Antibody recognition of a YceI family protein

The target is a YceI family protein from Burkholderiales: MSRSALSLALAATVAATAANAQTVVRDGSEIAFTTRQMGVPVDGRFTQWQAQMRFDPKNPATGSVSFTIDTGSASFGASETDAEVKKPEWFYVVKFPRASFTSTGIQATGPGRYAVAGQLTIKGKAQPLTVPVQLAGDTASGSFAIKRLAFDIGSGDWADTSMVADEVQVRFKLKLAGLPK

The starting design is an antibody Fv: VH: QVQLVQSGAEVKKPGASVKVSCKASGYTSTNYLFHWVRQAPGQGLEWMGTIIVKSGATNYAQKFQGRVSMTRDTSTSTVYMELSSLRYEDTAVYYCARVEYLYDKSTKEYYLSESDYWGQGTLVTVSS VL: QSVLTQPASVSGSPGQSITISCTGTSSDFGPNAEVSWYQQHPGKAPKLMIYENSKRPSGVSSRFSGSKSGNTASLTISGLQAEDEADYYCFSILFFPFGVFGGGTKLTVL

The predicted pose of the binder on its target:
Amino acid sequence: MSRSALSLALAATVAATAANAQTVVRDGSEIAFTTRQMGVPVDGRFTQWQAQMRFDPKNPATGSVSFTIDTGSASFGASETDAEVKKPEWFYVVKFPRASFTSTGIQATGPGRYAVAGQLTIKGKAQPLTVPVQLAGDTASGSFAIKRLAFDIGSGDWADTSMVADEVQVRFKLKLAGLPK
Amino acid sequence: QVQLVQSGAEVKKPGASVKVSCKASGYTSTNYLFHWVRQAPGQGLEWMGTIIVKSGATNYAQKFQGRVSMTRDTSTSTVYMELSSLRYEDTAVYYCARVEYLYDKSTKEYYLSESDYWGQGTLVTVSS
Amino acid sequence: QSVLTQPASVSGSPGQSITISCTGTSSDFGPNAEVSWYQQHPGKAPKLMIYENSKRPSGVSSRFSGSKSGNTASLTISGLQAEDEADYYCFSILFFPFGVFGGGTKLTVL
């Protein structure tokens, strides 16, 4: 019989070195999208959203990005359309009031260019997405496409893409404060 | 040649319902939407709603939500508009208008036809 | 409710050109919005004169032309004739095919 003292391996939890936090300046920032109805482009935007960002251009892999979008803030400037997109067939805002993007990695792809990998969740459906970003001065911008039906946006009778296209182009322009020099 | 023939004029009392039919004649595809549009005496055109024939999907003007129902019967090439809880202000000529959408294989996009297909109009009079 | 704004009336003499305006909000008439124009004579169903901002259906006179710049669409009728006396409506389809008409313009040919 031997009494071995239980060696607890003390895993030193080193807090990951986080990049400095940034804030998004709402003036000069926009999250917009273009959909198509019978070949005609239709523009919309989200008027309420928030972001949490930590980014160091010298160490992009240490950064993180998180967005939360109020789905009830989708605006086409027409009351009928704005009301329709809140319904269960579309965003189902009562059940899913928020969409989100959470980064899983950030890589530099060139001078002032980055690829932000993450998960986009809309209507409870998560899809992987890598977002190309151009950082110029204090402004991060870019565009990417999504497939609306992968998120059940326009379900049931509206799943027919002959009326509303599956592809949606998303555009963003984010004015940032607190970027490292 | 496409013709849209609507049901005949109707006189209704306040609180009643009316159902107007619109039948397409001639050979057509199934890629249509129909608008229902009304015009009160001396007034302009007012869009009431749209039905997509292929899917049966409908969208209504907010003013008519809860009082209007649009349906189709693809076997008879007929669309219907029913307006309930009729008021004196619902006195109008009711039109159906058909828009065809076509698929361009080279662009892989749908687009609207140049076609101008309107029914002759149906007068609905609401009086006590 | 979205409404496209048109002048209530316009007038012109035979042989002149006239222009009817149709103004919406940026969401009604964003840079990609497509506008149609309808002519309506008394007691008749409307007739499509212009679609996709500027295109004419087969059988519509080249005296009718359309354009759109920003939030304003225009219908121009050249070589005005007595039979052009009618009501004119602009129309646009919003997303999820919600339609919106202008208030209409009465054209008088003097």
């Amino acid at each position: 019989m031997s009494r071995s003292a239980l060696s607890l391996a003390l895993a030193a939890t080193v807090a990951a070195t986080a990049a400095n936090a940034q804030t998004v300046v709402r003036d000069g920032s926009e999250i917009a999208f273009t959909t198509r109805q019978m070949g005609v482009p239709v523009d919309g935007r989200f008027t309420q959203w928030q972001a949490q960002m930590r980014f160091d251009p010298k160490n992009p892999a240490t950064g993180s990005v998180s967005f939360t979008i109020d789905t009830g803030s989708a605006s086409f400037g027409a009351s009928e359309t704005d009301a329709e997109v809140k319904k269960p067939e579309w965003f189902y805002v009562v059940k899913f009031p928020r969409a989100s993007f959470t980064s899983t990695g950030i890589q530099a792809t060139g001078p002032g260019r980055y690829a932000v990998a993450g998960q986009l969740t809309i209507k409870g459906k998560a899809q992987p997405l890598t977002v190309p970003v151009q950082l110029a001065g204090d402004t991060a911008s870019g565009s990417f496409a999504i497939k609306r039906l992968a998120f059940d946006i326009g379900s049931g009778d509206w799943a027919d893409t002959s009326m509303v296209a599956d592809e949606v182009q998303v555009r963003f322009k984010l004015k940032l404060a607190g970027l490292p020099k | 040649q496409v013709q849209l023939v609507q049901s005949g004029a109707e006189v209704k009392k306040p609180g009643a319902s009316v159902k107007v039919s619109c039948k397409a004649s001639g050979y057509t595809s199934t890629n249509y939407l129909f608008h229902w549009v009304r015009q009160a005496p001396g007034q302009g055109l007012e869009w009431m709603g749209t039905i997509i024939v292929k899917s049966g999907a409908t969208n209504y003007a907010q003013k008519f939500q809860g009082r209007v129902s649009m349906t189709r019967d693809t076997s008879t090439s007929t669309v219907y508009m029913e307006l309930s809880s009729l008021r004196y202000e619902d006195t109008a000529v009711y039109y159906c208008a058909r828009v065809e959408y076509l698929y361009d294989k080279s662009t892989k996009e749908y687009y609207l036809s140049e076609s101008d297909y309107w029914g002759q109009g149906t007068l609905v009079t609401v009086s006590s | 409710q979205s409404v496209l704004t048109q002048p209530a009336s316009v007038s012109g003499s035979p042989g002149q050109s006239i222009t009817i305006s149709c103004t919406g909000t940026s969401s009604d008439f964003g840079p990609n919005a497509e506008v149609s124009w309808y002519q309506q004579h008394p007691g008749k169903a409307p007739k499509l004169m212009i679609y996709e901002n500027s295109k004419r259906p087969s059988g519509v006179s080249s005296r009718f032309s359309g354009s759109k710049s920003g939030n304003t669409a225009s219908l121009t009728i050249s070589g005005l004739q007595a039979e052009d006396e009618a009501d004119y409506y602009c129309f646009s389809i919003l997303f999820f095919p919600f339609g919106v008409f202008g208030g209409g313009t009465k054209l008088t040919v003097l």

Residues are numbered sequentially along each chain, not by an antibody scheme. All structures and effects on binding described here come from computation rather than experiment.

The site on the target comprises a strand and loop segment from T35 to D43, a loop and helix from F76 to V85 with nearby W90, and a stretch from D157 to V164. Initially, heavy-chain CDR-H2 lies against target D157, W158 and M163, while CDR-H3 covers target M38. Light-chain CDR-L1 meets target V40 and P41, and CDR-L3 spans the site from Q37 to the helix and W158.

The first mutant combines heavy-chain S55K and L112G with light-chain N32D. Once these substitutions are made, the predicted interaction is severely undermined. The original residues touch target D157, M38 and P41, respectively, but the mutant cannot be placed reliably on the target. Glycine removes a hydrophobic side chain beside M38, and aspartate brings negative charge near target D43. Either could be costly, but the effects cannot be separated, and the starting sequence remains the working design.

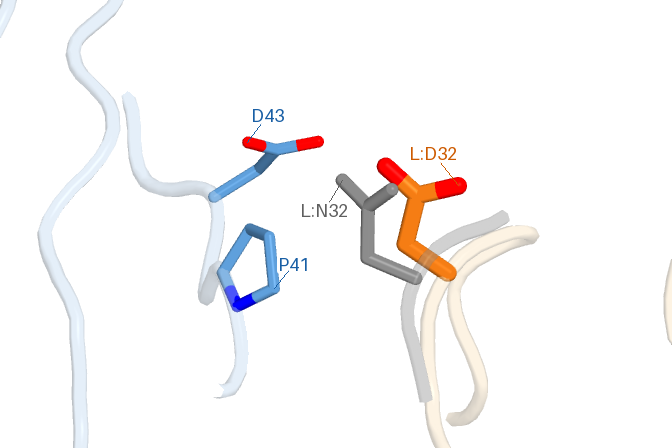
Light-chain N32D near target P41 and D43, with the mutant laid onto the earlier pose and the old side chain gray, the new one orange and target residues blue. Here and below, any dashes link polar atoms that lie close in one sampled model; the text counts only contacts that most of the models share.

Heavy-chain G56N, in CDR-H2, is computed to be beneficial. Glycine and asparagine both only graze target D157, although neighboring heavy-chain S55 gains contact with target D160. The benefit may be indirect, since replacing a flexible glycine can alter how a loop sits. G56N enters the working design.

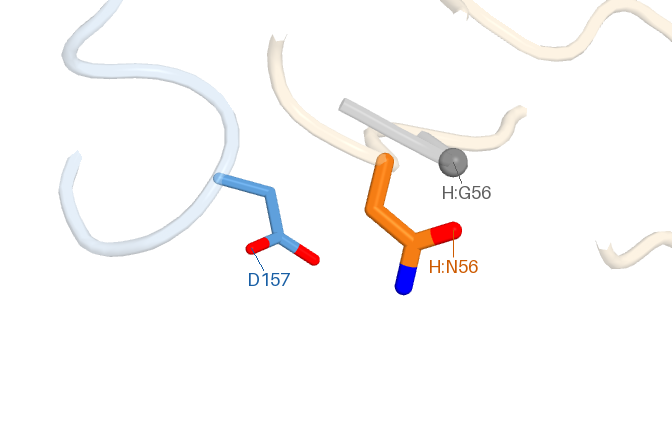
Heavy-chain G56N beside target D157.

According to the prediction, a mutant with heavy-chain N59D and Y110F and light-chain N32Q binds far worse than the working design. Beforehand, heavy-chain N59 brushes target E84 and W158, heavy-chain Y110 touches M38 and S162 and forms a backbone hydrogen bond with G39, and light-chain N32 meets P41. No dependable pose emerges afterward. Repulsion between the new aspartate and target E84 is one possible cause among several. The substitutions are dropped.

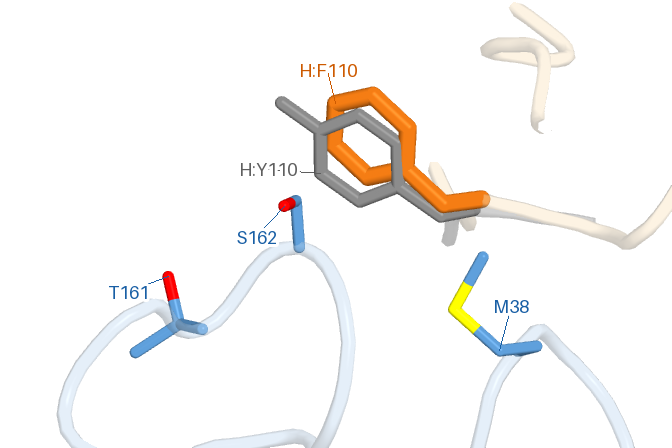
Heavy-chain Y110F with target M38, T161 and S162.

With light-chain E34R in CDR-L1, the modelled interaction is essentially preserved. Arginine keeps the glutamate's contact with target V40 and adds a hydrogen bond to the backbone of G39. Tolerance of a charge reversal suggests that charge matters little beside this nonpolar residue. The working design keeps E34.

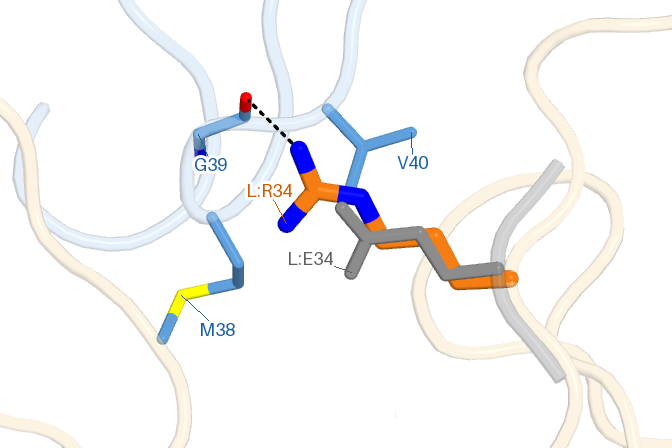
Light-chain E34R with target M38, G39 and V40.

Heavy-chain S55L is predicted to be detrimental. In the working design, this CDR-H2 serine hydrogen bonds to the backbone of target D157 and touches D160. Leucine has no hydroxyl to make that bond and rests against target M163 instead. New hydrogen bonds form elsewhere, but heavy-chain A57 loses target D157 and light-chain P97 loses W158. A small polar residue seems better suited to this acidic edge, and serine stays.

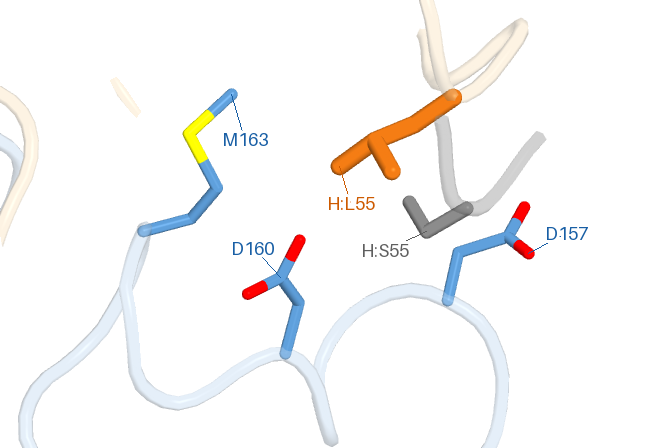
Heavy-chain S55L with target D157, D160 and M163.

The heavy-chain Y111P mutant is expected to bind no differently from the working design. Either residue at this CDR-H3 position has only glancing contact with target M38, which may explain the tolerance. The backbone hydrogen bond between heavy-chain Y110 and target G39 disappears without an evident net cost. Y111P is not carried forward.

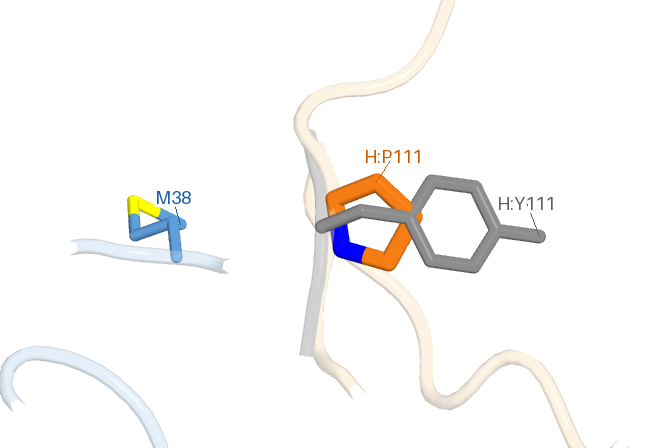
Heavy-chain Y111P beside target M38.

Once light-chain P97F is made, the predicted interaction is greatly strengthened. The CDR-L3 proline touches only target W158. Phenylalanine keeps that contact, extends to Q37, M38 and M163, and hydrogen bonds to Q37 through its backbone. A broad aromatic ring probably suits this hollow, where flexible methionines and a tryptophan offer extensive nonpolar surface. Contacts around it also rearrange, with heavy-chain S55 and A57 reaching target M163 as heavy-chain Y101 leaves it. P97F joins G56N in the working design.

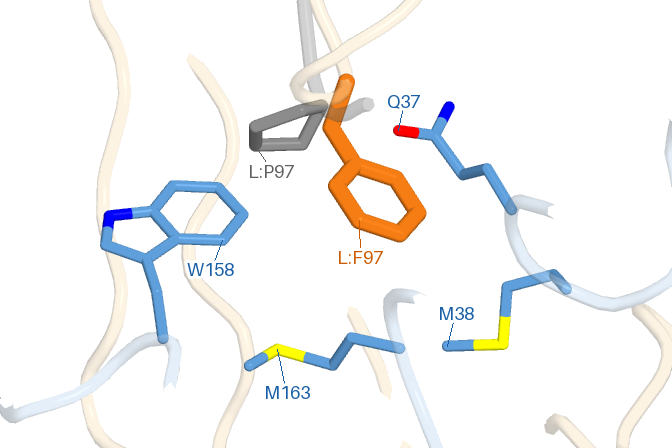
Light-chain P97F among target Q37, M38, W158 and M163.

Heavy-chain L33I, in CDR-H1, is inconsequential in the calculation. Leucine has no persistent contact with the target, and isoleucine just reaches M38. Heavy-chain I52 gains target W158 while heavy-chain A57 loses M163. This exchange of isomers appears too peripheral to matter, and leucine is retained.

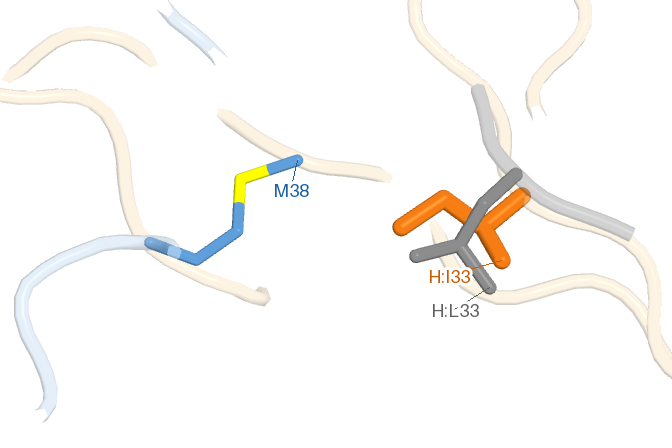
Heavy-chain L33I near target M38.

A mutant carrying heavy-chain Y101L and light-chain E34Q and F96G is predicted to bind worse than the working design. The new leucine keeps target M38 and adds M163, and the glutamine still meets V40. Glycine preserves the backbone hydrogen bond from light-chain position 96 to target Q37 but gives up the ring's contacts with F76, T81, E84, V85 and W90. That lost surface is the likeliest cause, although it is not tested alone. New polar contacts elsewhere, including a salt bridge from heavy-chain K54 to target D160, do not compensate. None of these substitutions is kept.

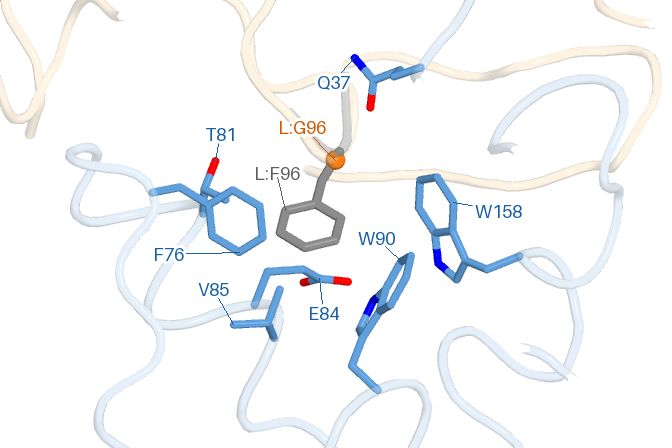
Light-chain F96G with target Q37, F76, T81, E84, V85, W90 and W158.

After light-chain F97Y, the computed interaction is much as before. Tyrosine touches the same target residues, Q37, M38, W158 and M163. It gains a hydrogen bond to the backbone of M163, while the bond from its own backbone to Q37 is absent. The shared ring appears to be the useful feature, with no net benefit from the hydroxyl. Phenylalanine remains.

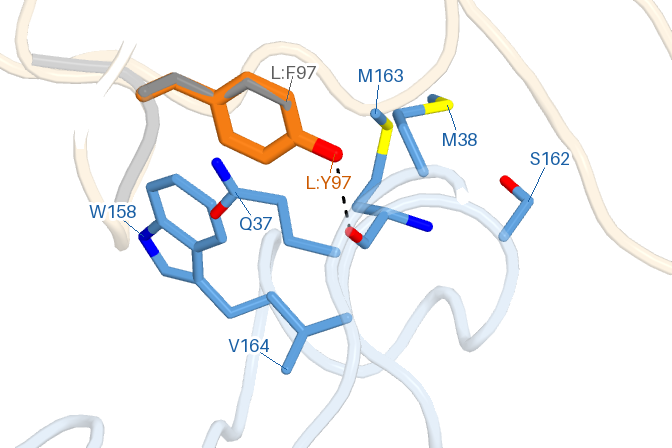
Light-chain F97Y among target Q37, M38, W158, S162, M163 and V164.

Heavy-chain L33V and N59K together with light-chain L94K are detrimental by prediction. Valine, like the leucine it replaces, makes no lasting target contact. Heavy-chain K59 turns a faint contact with target E84 into a salt bridge and lies against W158. Light-chain K94 forms a salt bridge with target E80 and keeps the backbone bond to Q37, but loses the leucine's contact with T81. Light-chain F98 also loses T81, and light-chain S2 no longer bonds to E80. Exposed salt bridges often yield little because both partners must shed water, so they may not repay the lost packing. The working design is unchanged.

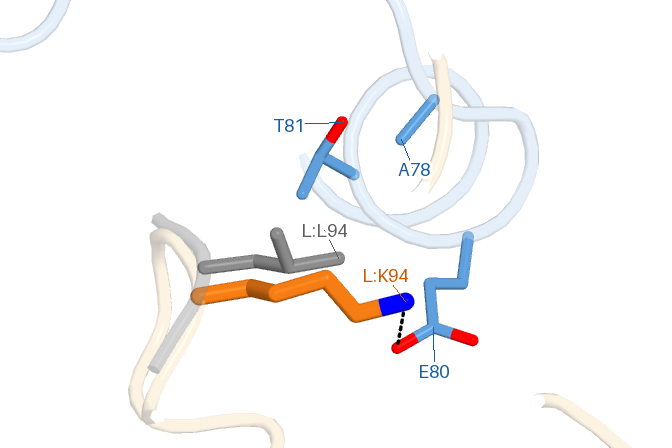
Light-chain L94K with target A78, E80 and T81.

According to the prediction, heavy-chain A57V with light-chain A33Q and E34Q binds better than the working design. Valine meets the same target residues as alanine, D157, W158 and M163, and its larger side chain may fit them more closely. Light-chain position 33 stays clear of the target, and Q34 retains V40. Light-chain F96 gains target W158, while light-chain F97 loses its backbone bond to Q37. The gain cannot be assigned to any one substitution, and all three are carried forward.

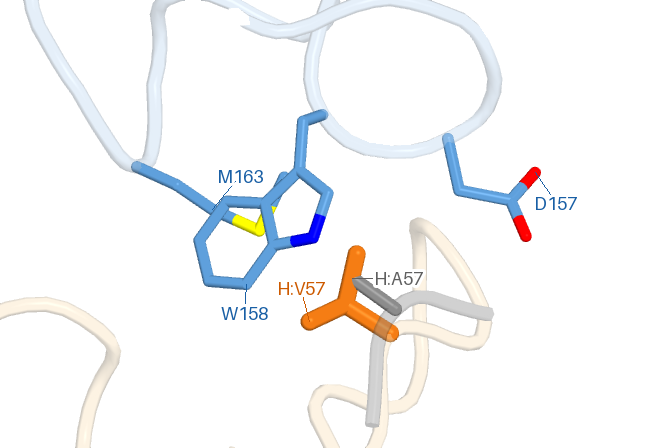
Heavy-chain A57V against target D157, W158 and M163.

When heavy-chain L112A and light-chain I93M and F97I are introduced, the modelled interaction is sharply weakened. The alanine scarcely reaches target M38, which leucine had covered, and light-chain position 93 loses its slight contact with Q37. The pose shifts, and light-chain I97 lies against target T81 and E84, away from the hollow that phenylalanine occupied. Heavy-chain S55 and V57 also lose target M163. Reduced cover over the methionines is a plausible explanation, though the substitutions are confounded. All are discarded.

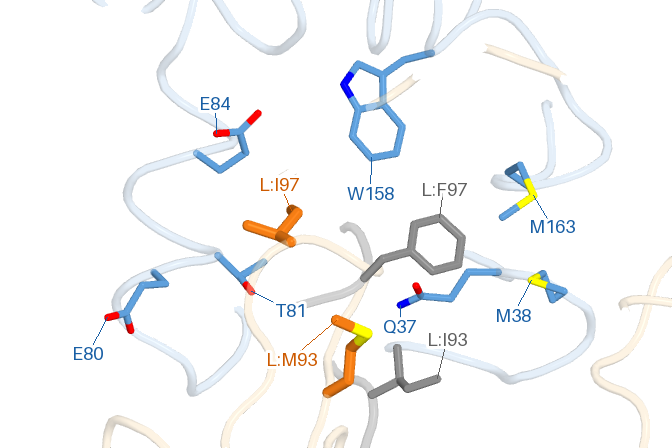
Light-chain F97I and I93M with target Q37, M38, E80, T81, E84, W158 and M163.

Heavy-chain K54G has no appreciable predicted effect. The CDR-H2 lysine only skims target D160, and glycine makes no regular contact, so there is apparently little to lose. Heavy-chain I52 trades target M163 for M38, CDR-H3 gains contacts with S162, and light-chain S2 loses its bonds to E80. The working design keeps lysine.

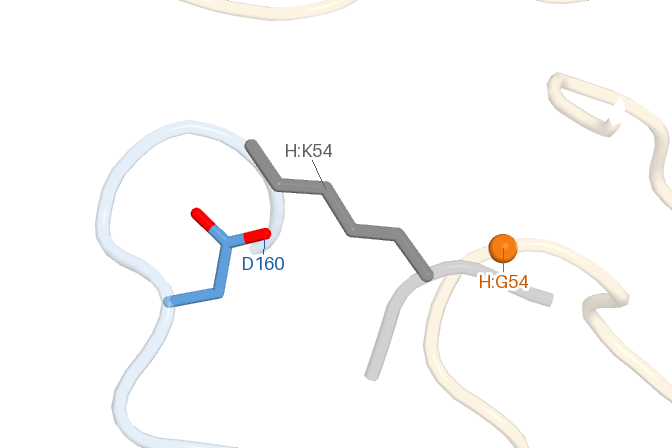
Heavy-chain K54G near target D160.

The light-chain F97M mutant is computed to bind far worse than the working design. Methionine keeps target W158 and touches E84, but loses Q37, M38 and M163. The contact between heavy-chain E109 and target R36 also goes, and new contacts from light-chain N32 to target V42 and D43 do not make up the difference. This single substitution suggests that hydrophobicity alone is insufficient and that the hollow favors a flat, rigid ring. Phenylalanine is retained.

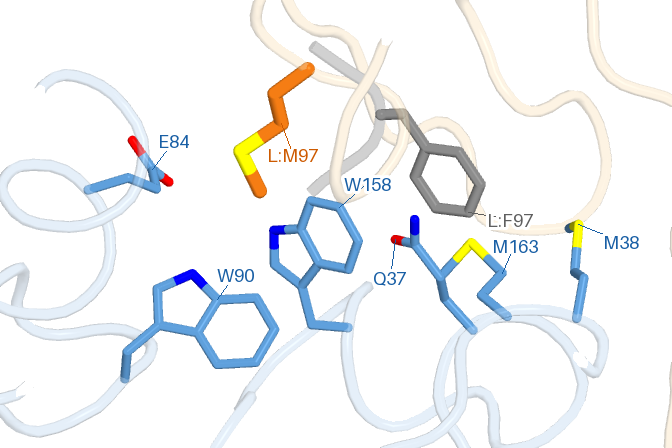
Light-chain F97M with target Q37, M38, E84, W90, W158 and M163.

The best design overall carries heavy-chain G56N and A57V and light-chain A33Q, E34Q and P97F. Its interface is modelled with confidence, and it is predicted to bind far better than the starting design.

Its sequence is: VH: QVQLVQSGAEVKKPGASVKVSCKASGYTSTNYLFHWVRQAPGQGLEWMGTIIVKSNVTNYAQKFQGRVSMTRDTSTSTVYMELSSLRYEDTAVYYCARVEYLYDKSTKEYYLSESDYWGQGTLVTVSS VL: QSVLTQPASVSGSPGQSITISCTGTSSDFGPNQQVSWYQQHPGKAPKLMIYENSKRPSGVSSRFSGSKSGNTASLTISGLQAEDEADYYCFSILFFFFGVFGGGTKLTVL

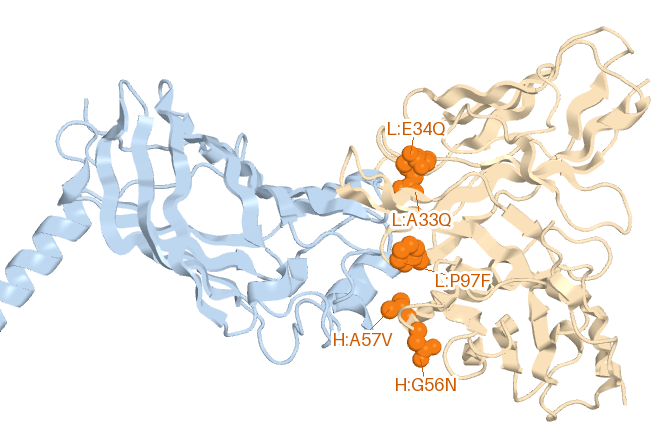
The final complex, with the target pale blue, the binder pale orange and side chains that differ from the start shown as orange spheres.

For this target, the predictions favor an interface built around an aromatic CDR-L3. The clearest preference is for phenylalanine or tyrosine at light-chain position 97, against target Q37, M38, W158 and M163. Beside it, light-chain F95 covers target V42, F76 and V164, while light-chain L94, F96 and F98 lie along the helix, with L94 and F96 also bonding to Q37 through their backbones. In the heavy chain, the favored arrangement has serine at 55, asparagine at 56, a compact nonpolar residue at 57, and Y101 and L112 over target M38. The evidence for heavy-chain positions 57, 101 and 112 and light-chain positions 94 and 96 comes only from combined substitutions, and light-chain F95 and F98 are never varied.

The predictions tolerate the changes tried singly at heavy-chain positions 33, 54 and 111 and light-chain position 34. They disfavor a nonaromatic residue at light-chain 97, leucine at heavy-chain 55, and combinations that strip large side chains from the nonpolar center. Added hydrogen bonds and salt bridges bring no dependable predicted gain, and the modelled site chiefly rewards close packing around its methionines and W158.